Biochemist: The target is a Zn-ribbon domain-containing OB-fold protein from Nitrospirota, possibly just one domain of it, and the binder is a nanobody. Residues are numbered sequentially along each chain.
Target sequence: MARKKKEPRPDVVPFEIPDRIEMNYRYSYGGISPFFRAIKEEANLLGSRCARCKKTYLPPRINCSQCYRPTKWVPLGNEGTVITCTTVYYATSRFFSKTPFVCAYIRVDGADTLLLQNIILDDVTQARPGIRVRALFRPERKGEMADFYFVPV
Starting nanobody: QVQLQESGGGLVMTGGSLRLSCAVSGRIPAYAIMAWFRQAPGKEREFVSGMSWYDGRTYSADSVKDRFTISRDKTKNTVYLQMNSLKPEDTAVYYCAAVDPLGITLSNLAEGVEYWGQGTQVTVSS
Every structure and effect we discuss is computed, not measured: each comes from comparing how a structure prediction model rates the interfaces. Round one combines p.Ala30Phe in CDR1, p.Tyr54Asp and p.Arg57Tyr in CDR2, and p.Leu106Asn in CDR3. In the starting design, Ala30's backbone hydrogen-bonds to target Asp122, Tyr54 lies against Ile120, Arg57 rests along Arg138 despite the like charge, and Leu106 covers Pro139 and Glu140. Is binding lost with these mutations?

Structural biologist: Yes, predicted binding declines sharply, and the starting design remains the baseline. The model no longer places the nanobody with confidence, so there are no new contacts to read. One plausible factor is that aspartate and asparagine are poor replacements for side chains that lay against Ile120 and Pro139, but the round can't separate the four mutations.

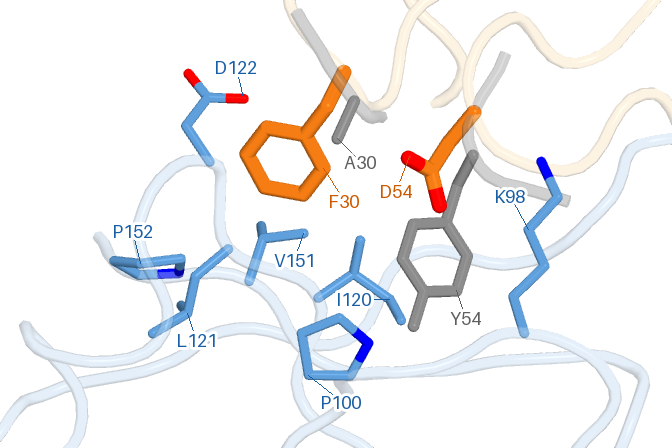
Close-up of p.Ala30Phe and p.Tyr54Asp, with old side chains in gray, new ones in orange and target residues including Lys98, Ile120 and Asp122 in blue. Dashes in these pictures mark polar contacts in a single prediction; a bond that most other predictions lack is treated as absent in the text.

Biochemist: Round two is a single mutation in CDR2, p.Tyr59Asp. Tyr59 sits against the target's Pro139 and Glu140. Classify the effect on interface affinity: enhancing, neutral, or detrimental?

Structural biologist: Detrimental, by a large predicted margin, so the baseline stands. The variant's pose is too uncertain to show what Asp59 would touch. I'd infer that aspartate gives up the aromatic ring beside Pro139 and also brings a negative charge near Glu140.

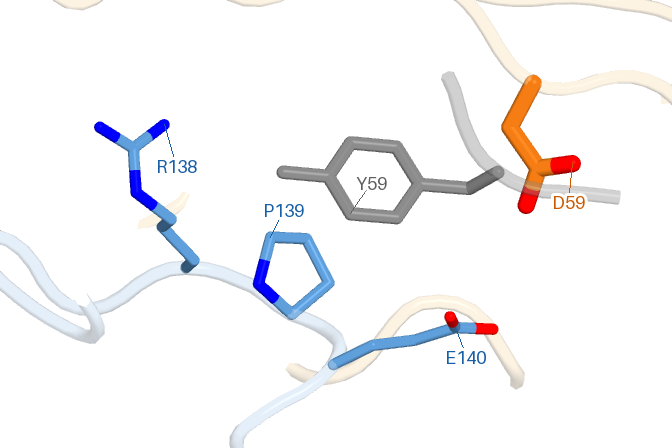
Close-up of p.Tyr59Asp beside target residues Arg138, Pro139 and Glu140.

Biochemist: Round three keeps to CDR2, with p.Ser52Ile, p.Arg57Leu and p.Tyr59Phe together. Ser52 only grazes target Arg138, Arg57 lies along that same arginine, and Tyr59 covers Pro139 and Glu140. Is the trio an upgrade over the baseline for binding?

Structural biologist: No, it's a predicted downgrade, and none of it is kept. Again the model has no firm placement, so contacts can't explain the drop. All three mutations remove polarity next to charged target residues, which may matter, but none can be blamed individually.

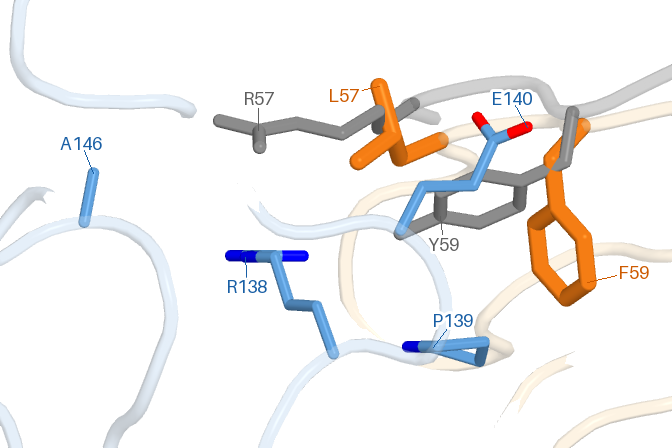
Close-up of p.Tyr59Phe and p.Arg57Leu near target residues Arg138, Pro139, Glu140 and Ala146.

Biochemist: Next is p.Asp55Leu on its own. In the baseline, Asp55 of CDR2 forms a salt bridge with target Arg138. Is binding lost with this mutation?

Structural biologist: Yes, the predicted loss is large, and Asp55 stays. The complex isn't confidently modelled with Leu55. The likely reason is simple: leucine has no charge with which to pair with Arg138.

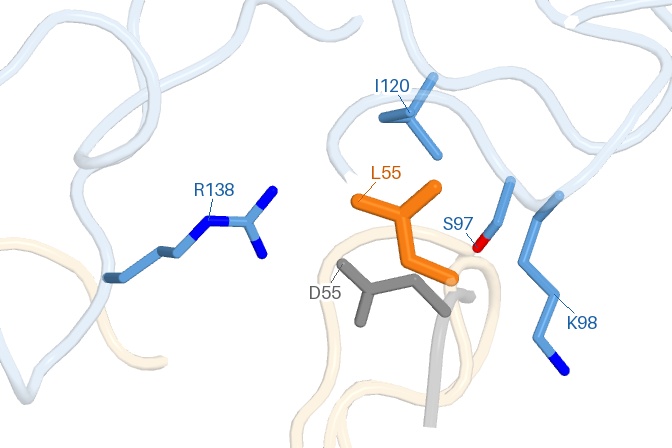
Close-up of p.Asp55Leu with target residues Ser97, Lys98, Ile120 and Arg138.

Biochemist: Round five joins p.Tyr54Asp in CDR2 with p.Ile104Phe and p.Leu106Met in CDR3. Tyr54 lies against target Ile120, Ile104 lightly brushes Pro139 and Arg141, and Leu106 covers Pro139 and Glu140. Enhancing, neutral, or detrimental for affinity?

Structural biologist: Detrimental, according to the prediction, and the baseline is unchanged. There's no reliable pose to inspect. A charged aspartate facing Ile120 is a reasonable suspect, since isoleucine offers it no partner, but p.Tyr54Asp has yet to be tested alone.

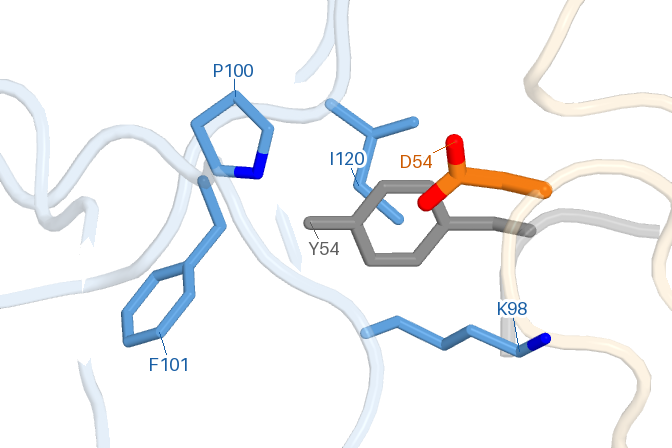
Close-up of p.Tyr54Asp with target residues Lys98, Pro100, Phe101 and Ile120.

Biochemist: Round six changes one CDR3 residue, p.Leu109Phe. Leu109 makes only slight contact with the target's Pro139. Is it an upgrade over the baseline for binding?

Structural biologist: No, the model rates it a downgrade, so Leu109 remains. Phe109 has no trustworthy placement. Phenylalanine is bulkier than leucine, and there may be too little room for it, though no contact confirms that.

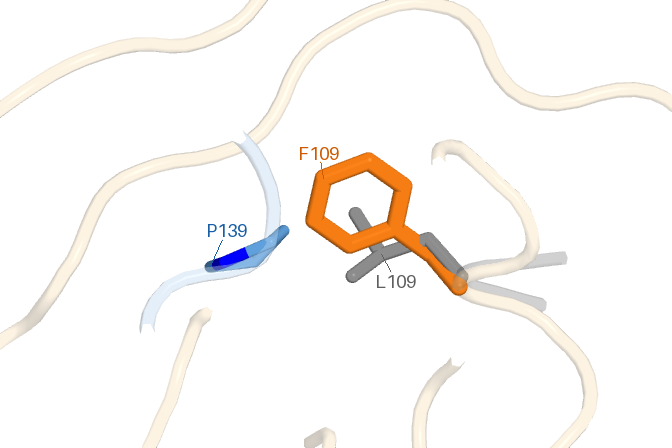
Close-up of p.Leu109Phe beside target residue Pro139.

Biochemist: Back to CDR2 with p.Tyr59Trp, which keeps an aromatic ring where Tyr59 meets target Pro139 and Glu140. Is binding lost?

Structural biologist: Yes, binding is predicted to decline, and Tyr59 is retained. The model isn't sure where the variant sits. Aromaticity alone evidently doesn't satisfy this position; tryptophan's larger size may be the problem.

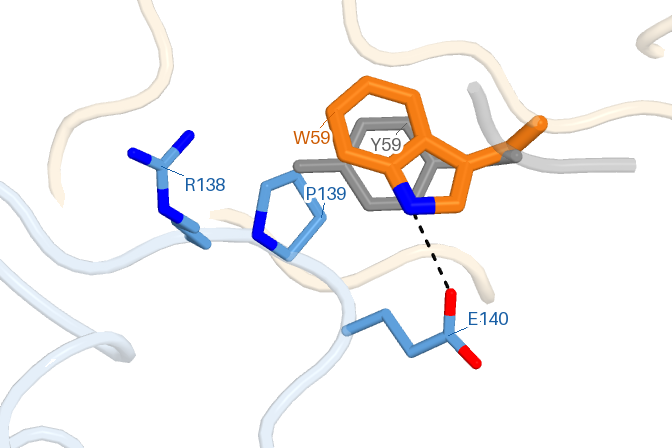
Close-up of p.Tyr59Trp with target residues Arg138, Pro139 and Glu140.

Biochemist: Round eight has p.Asp55Ile, p.Arg57Lys and p.Tyr59Leu in CDR2, plus p.Thr105Asn in CDR3. The old residues give a salt bridge from Asp55 to target Arg138, contact between Arg57 and that arginine, Tyr59's cover over Pro139 and Glu140, and a light touch from Thr105 on Pro139 and Arg141. How would you classify the effect on affinity?

Structural biologist: Detrimental, with a large predicted drop; the baseline holds. No pose is dependable here either. Isoleucine, like leucine, can't form Asp55's salt bridge, which probably contributes, but the other mutations may share the blame.

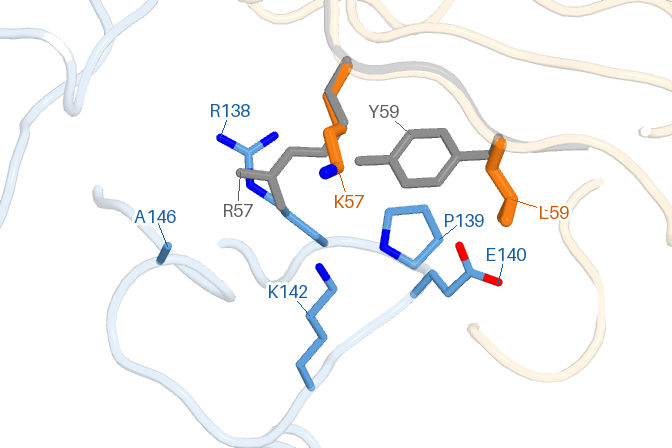
Close-up of p.Tyr59Leu and p.Arg57Lys, the variant laid onto the earlier design's pose, near target residues Arg138, Pro139, Glu140, Lys142 and Ala146.

Biochemist: Round nine is p.Ser52Asp alone. Ser52 in CDR2 does little more than graze target Arg138. Is the mutation an upgrade over the baseline?

Structural biologist: Yes, it's a predicted upgrade, and Asp52 joins the baseline. It forms a salt bridge with Arg138, which Asp55 already engages. The added opposite charge is the likely benefit, even though binder Arg57 now also sits near the like-charged Lys142.

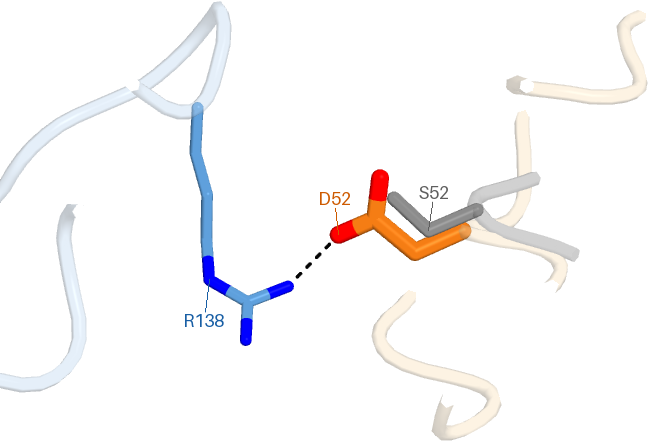
Close-up of p.Ser52Asp facing target residue Arg138.

Biochemist: With Asp52 in place, round ten tries p.Tyr59Phe by itself. Tyr59 still lies against target Pro139 and Glu140. Is binding lost?

Structural biologist: Yes, the model predicts a decline, so Tyr59 stays. This time the pose is readable: Phe59 keeps its contact with Glu140 but loses the one with Pro139. The two side chains differ only by tyrosine's hydroxyl, so that group seems to matter here.

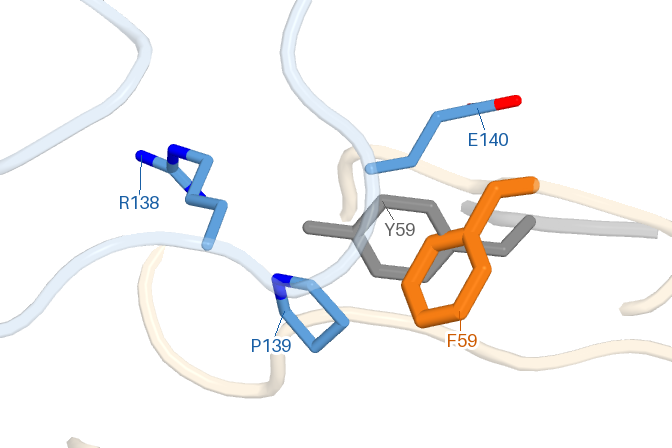
Close-up of p.Tyr59Phe with target residues Arg138, Pro139 and Glu140.

Biochemist: Round eleven moves to CDR3 with p.Leu102Ser. Leu102 rests on target Arg134 and Leu136. Enhancing, neutral, or detrimental?

Structural biologist: Enhancing, by prediction, and Ser102 is carried forward. It swaps leucine's contacts for a hydrogen bond to Arg134. A polar side chain can pair with that arginine in a way leucine can't, which may explain the gain.

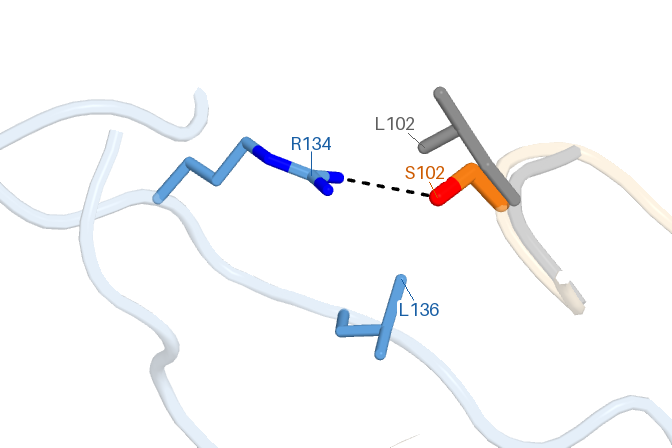
Close-up of p.Leu102Ser with target residues Arg134 and Leu136.

Biochemist: Round twelve combines p.Tyr54Phe in CDR2 with p.Gly103Asn, p.Ile104Asn and p.Glu114Lys in CDR3. Tyr54 touches target Lys98 and Ile120, Ile104 just reaches Pro139, and Gly103 and Glu114 have no lasting contact. Is the set an upgrade over the baseline for binding?

Structural biologist: Yes, it's modelled as an upgrade, and all four mutations are kept. Phe54 lies against Ile120 and Tyr149. Asn103 meets Ala43 and Phe137, and its side chain hydrogen-bonds to Phe137's backbone, while Asn104's own backbone bonds to Arg141. Lys114 touches nothing. In exchange, Pro101 loses Leu136 and Ser102 loses its bond to Arg134. The new polar contacts in CDR3 plausibly outweigh those losses, but the credit can't be divided.

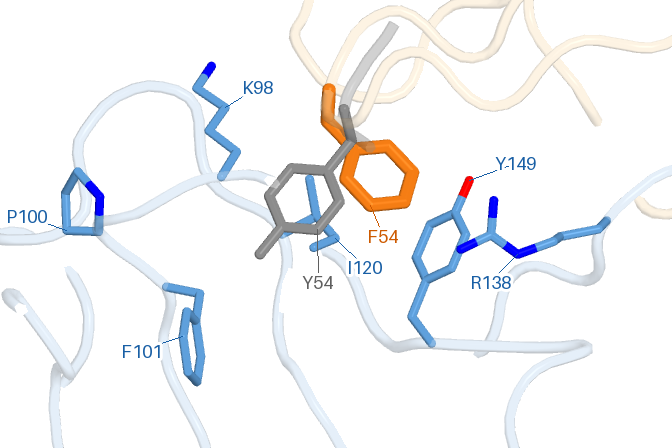
Close-up of p.Tyr54Phe with target residues including Lys98, Ile120, Arg138 and Tyr149.

Biochemist: Round thirteen is p.Thr105Ser. Thr105 in CDR3 makes glancing contact with target Pro139 and Arg141. Is binding lost?

Structural biologist: No, it's predicted to be preserved, with no real change, so the baseline keeps Thr105. Ser105 still brushes Pro139 but not Arg141, and Asn103 no longer reaches Ala43. Serine is only slightly smaller than threonine, and such marginal contacts probably count for little.

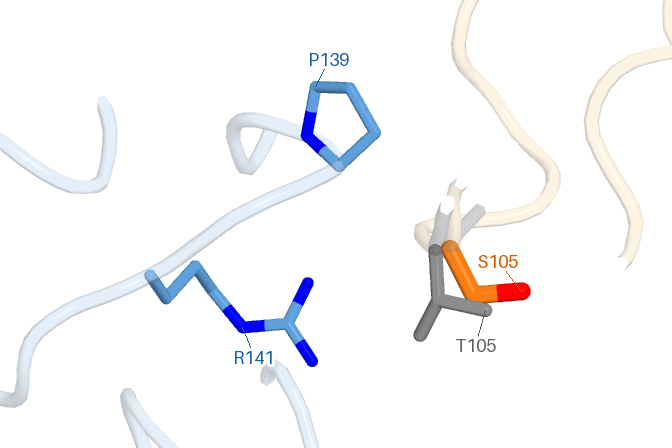
Close-up of p.Thr105Ser with target residues Pro139 and Arg141.

Biochemist: Round fourteen has p.Pro29Asn in CDR1, p.Phe54Trp in CDR2, and p.Ser102Ile and p.Asn103Leu in CDR3. Pro29 skims target Asp122, Phe54 lies against Ile120 and Tyr149, and Ser102 barely meets Leu136. Asn103 touches Ala43 and Phe137 and bonds to the latter's backbone. What's the effect on affinity?

Structural biologist: Neutral, as far as the model can tell, and the baseline doesn't move. Asn29 and Trp54 keep their predecessors' contacts. Ile102 and Leu103 have no steady ones, and Leu106 loses a backbone-to-backbone hydrogen bond with Pro139, while Asn104 gains Ala43. Those losses alone would suggest a worse result, so the contacts don't fully explain this one.

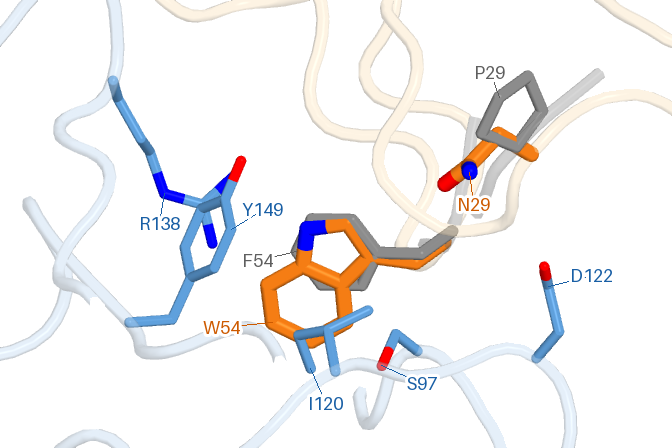
Close-up of p.Phe54Trp and p.Pro29Asn with target residues including Ile120, Asp122 and Tyr149.

Biochemist: Round fifteen brings p.Tyr59Arg in CDR2 with p.Pro101Ala and p.Leu109Ile in CDR3. Tyr59 covers target Pro139 and Glu140, Pro101 faintly touches Leu136, and Leu109 now rests on Pro139. Upgrade or not?

Structural biologist: No, it's a steep predicted downgrade, and all three are dropped. The model can't settle on a pose. Arginine lacks tyrosine's aromatic ring and would add positive charge near Arg138, a possible cause, though the other two mutations can't be cleared.

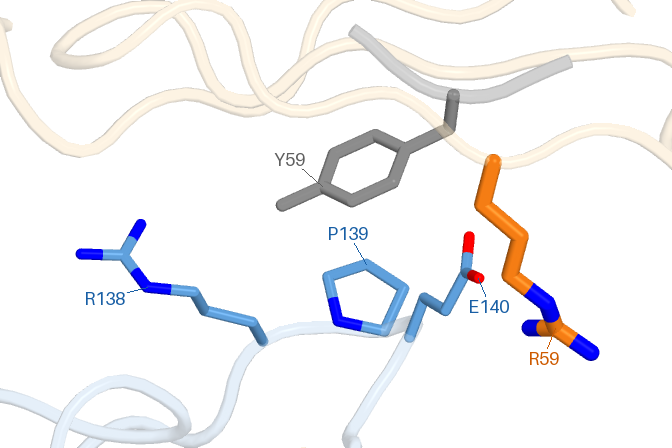
Close-up of p.Tyr59Arg with target residues Arg138, Pro139 and Glu140.

Biochemist: Round sixteen stays in CDR3 with p.Ser102Leu, p.Thr105Ser and p.Asn108Lys. Ser102 barely meets target Leu136, Thr105 grazes Pro139 and Arg141, and Asn108 has no steady contact. Is binding lost?

Structural biologist: No, it's gained, according to the prediction, and all three enter the baseline. Leu102 and Lys108 make no steady contact themselves, and Ser105 only brushes Pro139. The changes appear at their neighbors: Pro101 now rests on Leu136, and Asn103 gives up Ala43 but touches Leu136 and hydrogen-bonds to Ala135's backbone. Perhaps the loop has resettled, but the contacts don't show which mutation is responsible.

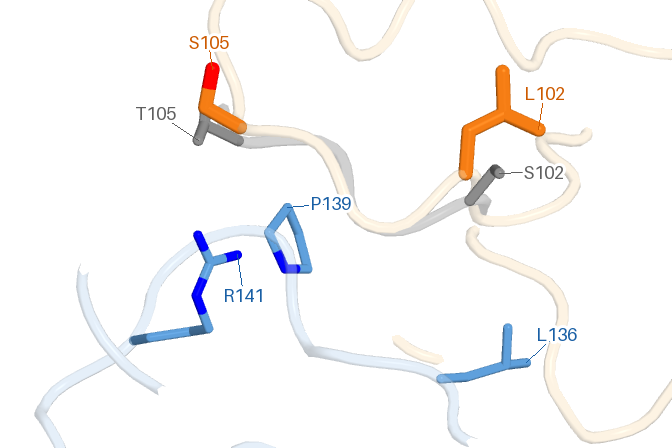
Close-up of p.Thr105Ser and p.Ser102Leu with target residues Leu136, Pro139 and Arg141.

Biochemist: That was the last round, so which design finishes on top?

Structural biologist: The round sixteen design, predicted to be far better than the start. Position 102 is back to its original leucine; the lasting changes are at 52, 54, 103, 104, 105, 108 and 114.
Final nanobody: QVQLQESGGGLVMTGGSLRLSCAVSGRIPAYAIMAWFRQAPGKEREFVSGMDWFDGRTYSADSVKDRFTISRDKTKNTVYLQMNSLKPEDTAVYYCAAVDPLNNSLSKLAEGVKYWGQGTQVTVSS

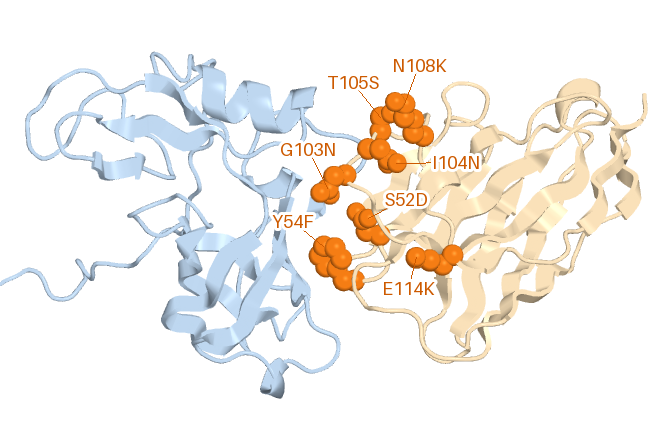
The whole final complex, with the target in pale blue, the binder in pale orange and the side chains that differ from the start as orange spheres.

Biochemist: So what does this target want from a binder?

Structural biologist: The predictions favor negative charge in CDR2 facing target Arg138. Asp52 helps on its own, and losing Asp55 alone is costly. Position 59 favors tyrosine specifically: phenylalanine, tryptophan and aspartate each do worse alone, and leucine and arginine fail in combinations.

Binder position 54 should probably be aromatic, to cover Ile120 and Tyr149. Phenylalanine and tryptophan appear in sets that hold up, while aspartate appears only in sets that fall.

Biochemist: And CDR3?

Structural biologist: Leucine looks best kept at 109, beside Pro139, since phenylalanine alone is worse there. Leu106 covers Pro139 and Glu140, and both sets that replace it do worse, so I'd keep it too, with less certainty. Asparagine at 103 and 104 suits the exposed backbone and Arg141 in the final model, but leucine at 103 came through in a neutral set, so that preference is soft. Position 102 is tolerant and seems to depend on the loop around it, and serine for threonine at 105 is neutral alone.

What the predictions advise against is removing the aspartates that face Arg138, placing a charge against Ile120, or treating Tyr59 as just any aromatic. Whether the final design really binds remains unknown until someone tests it.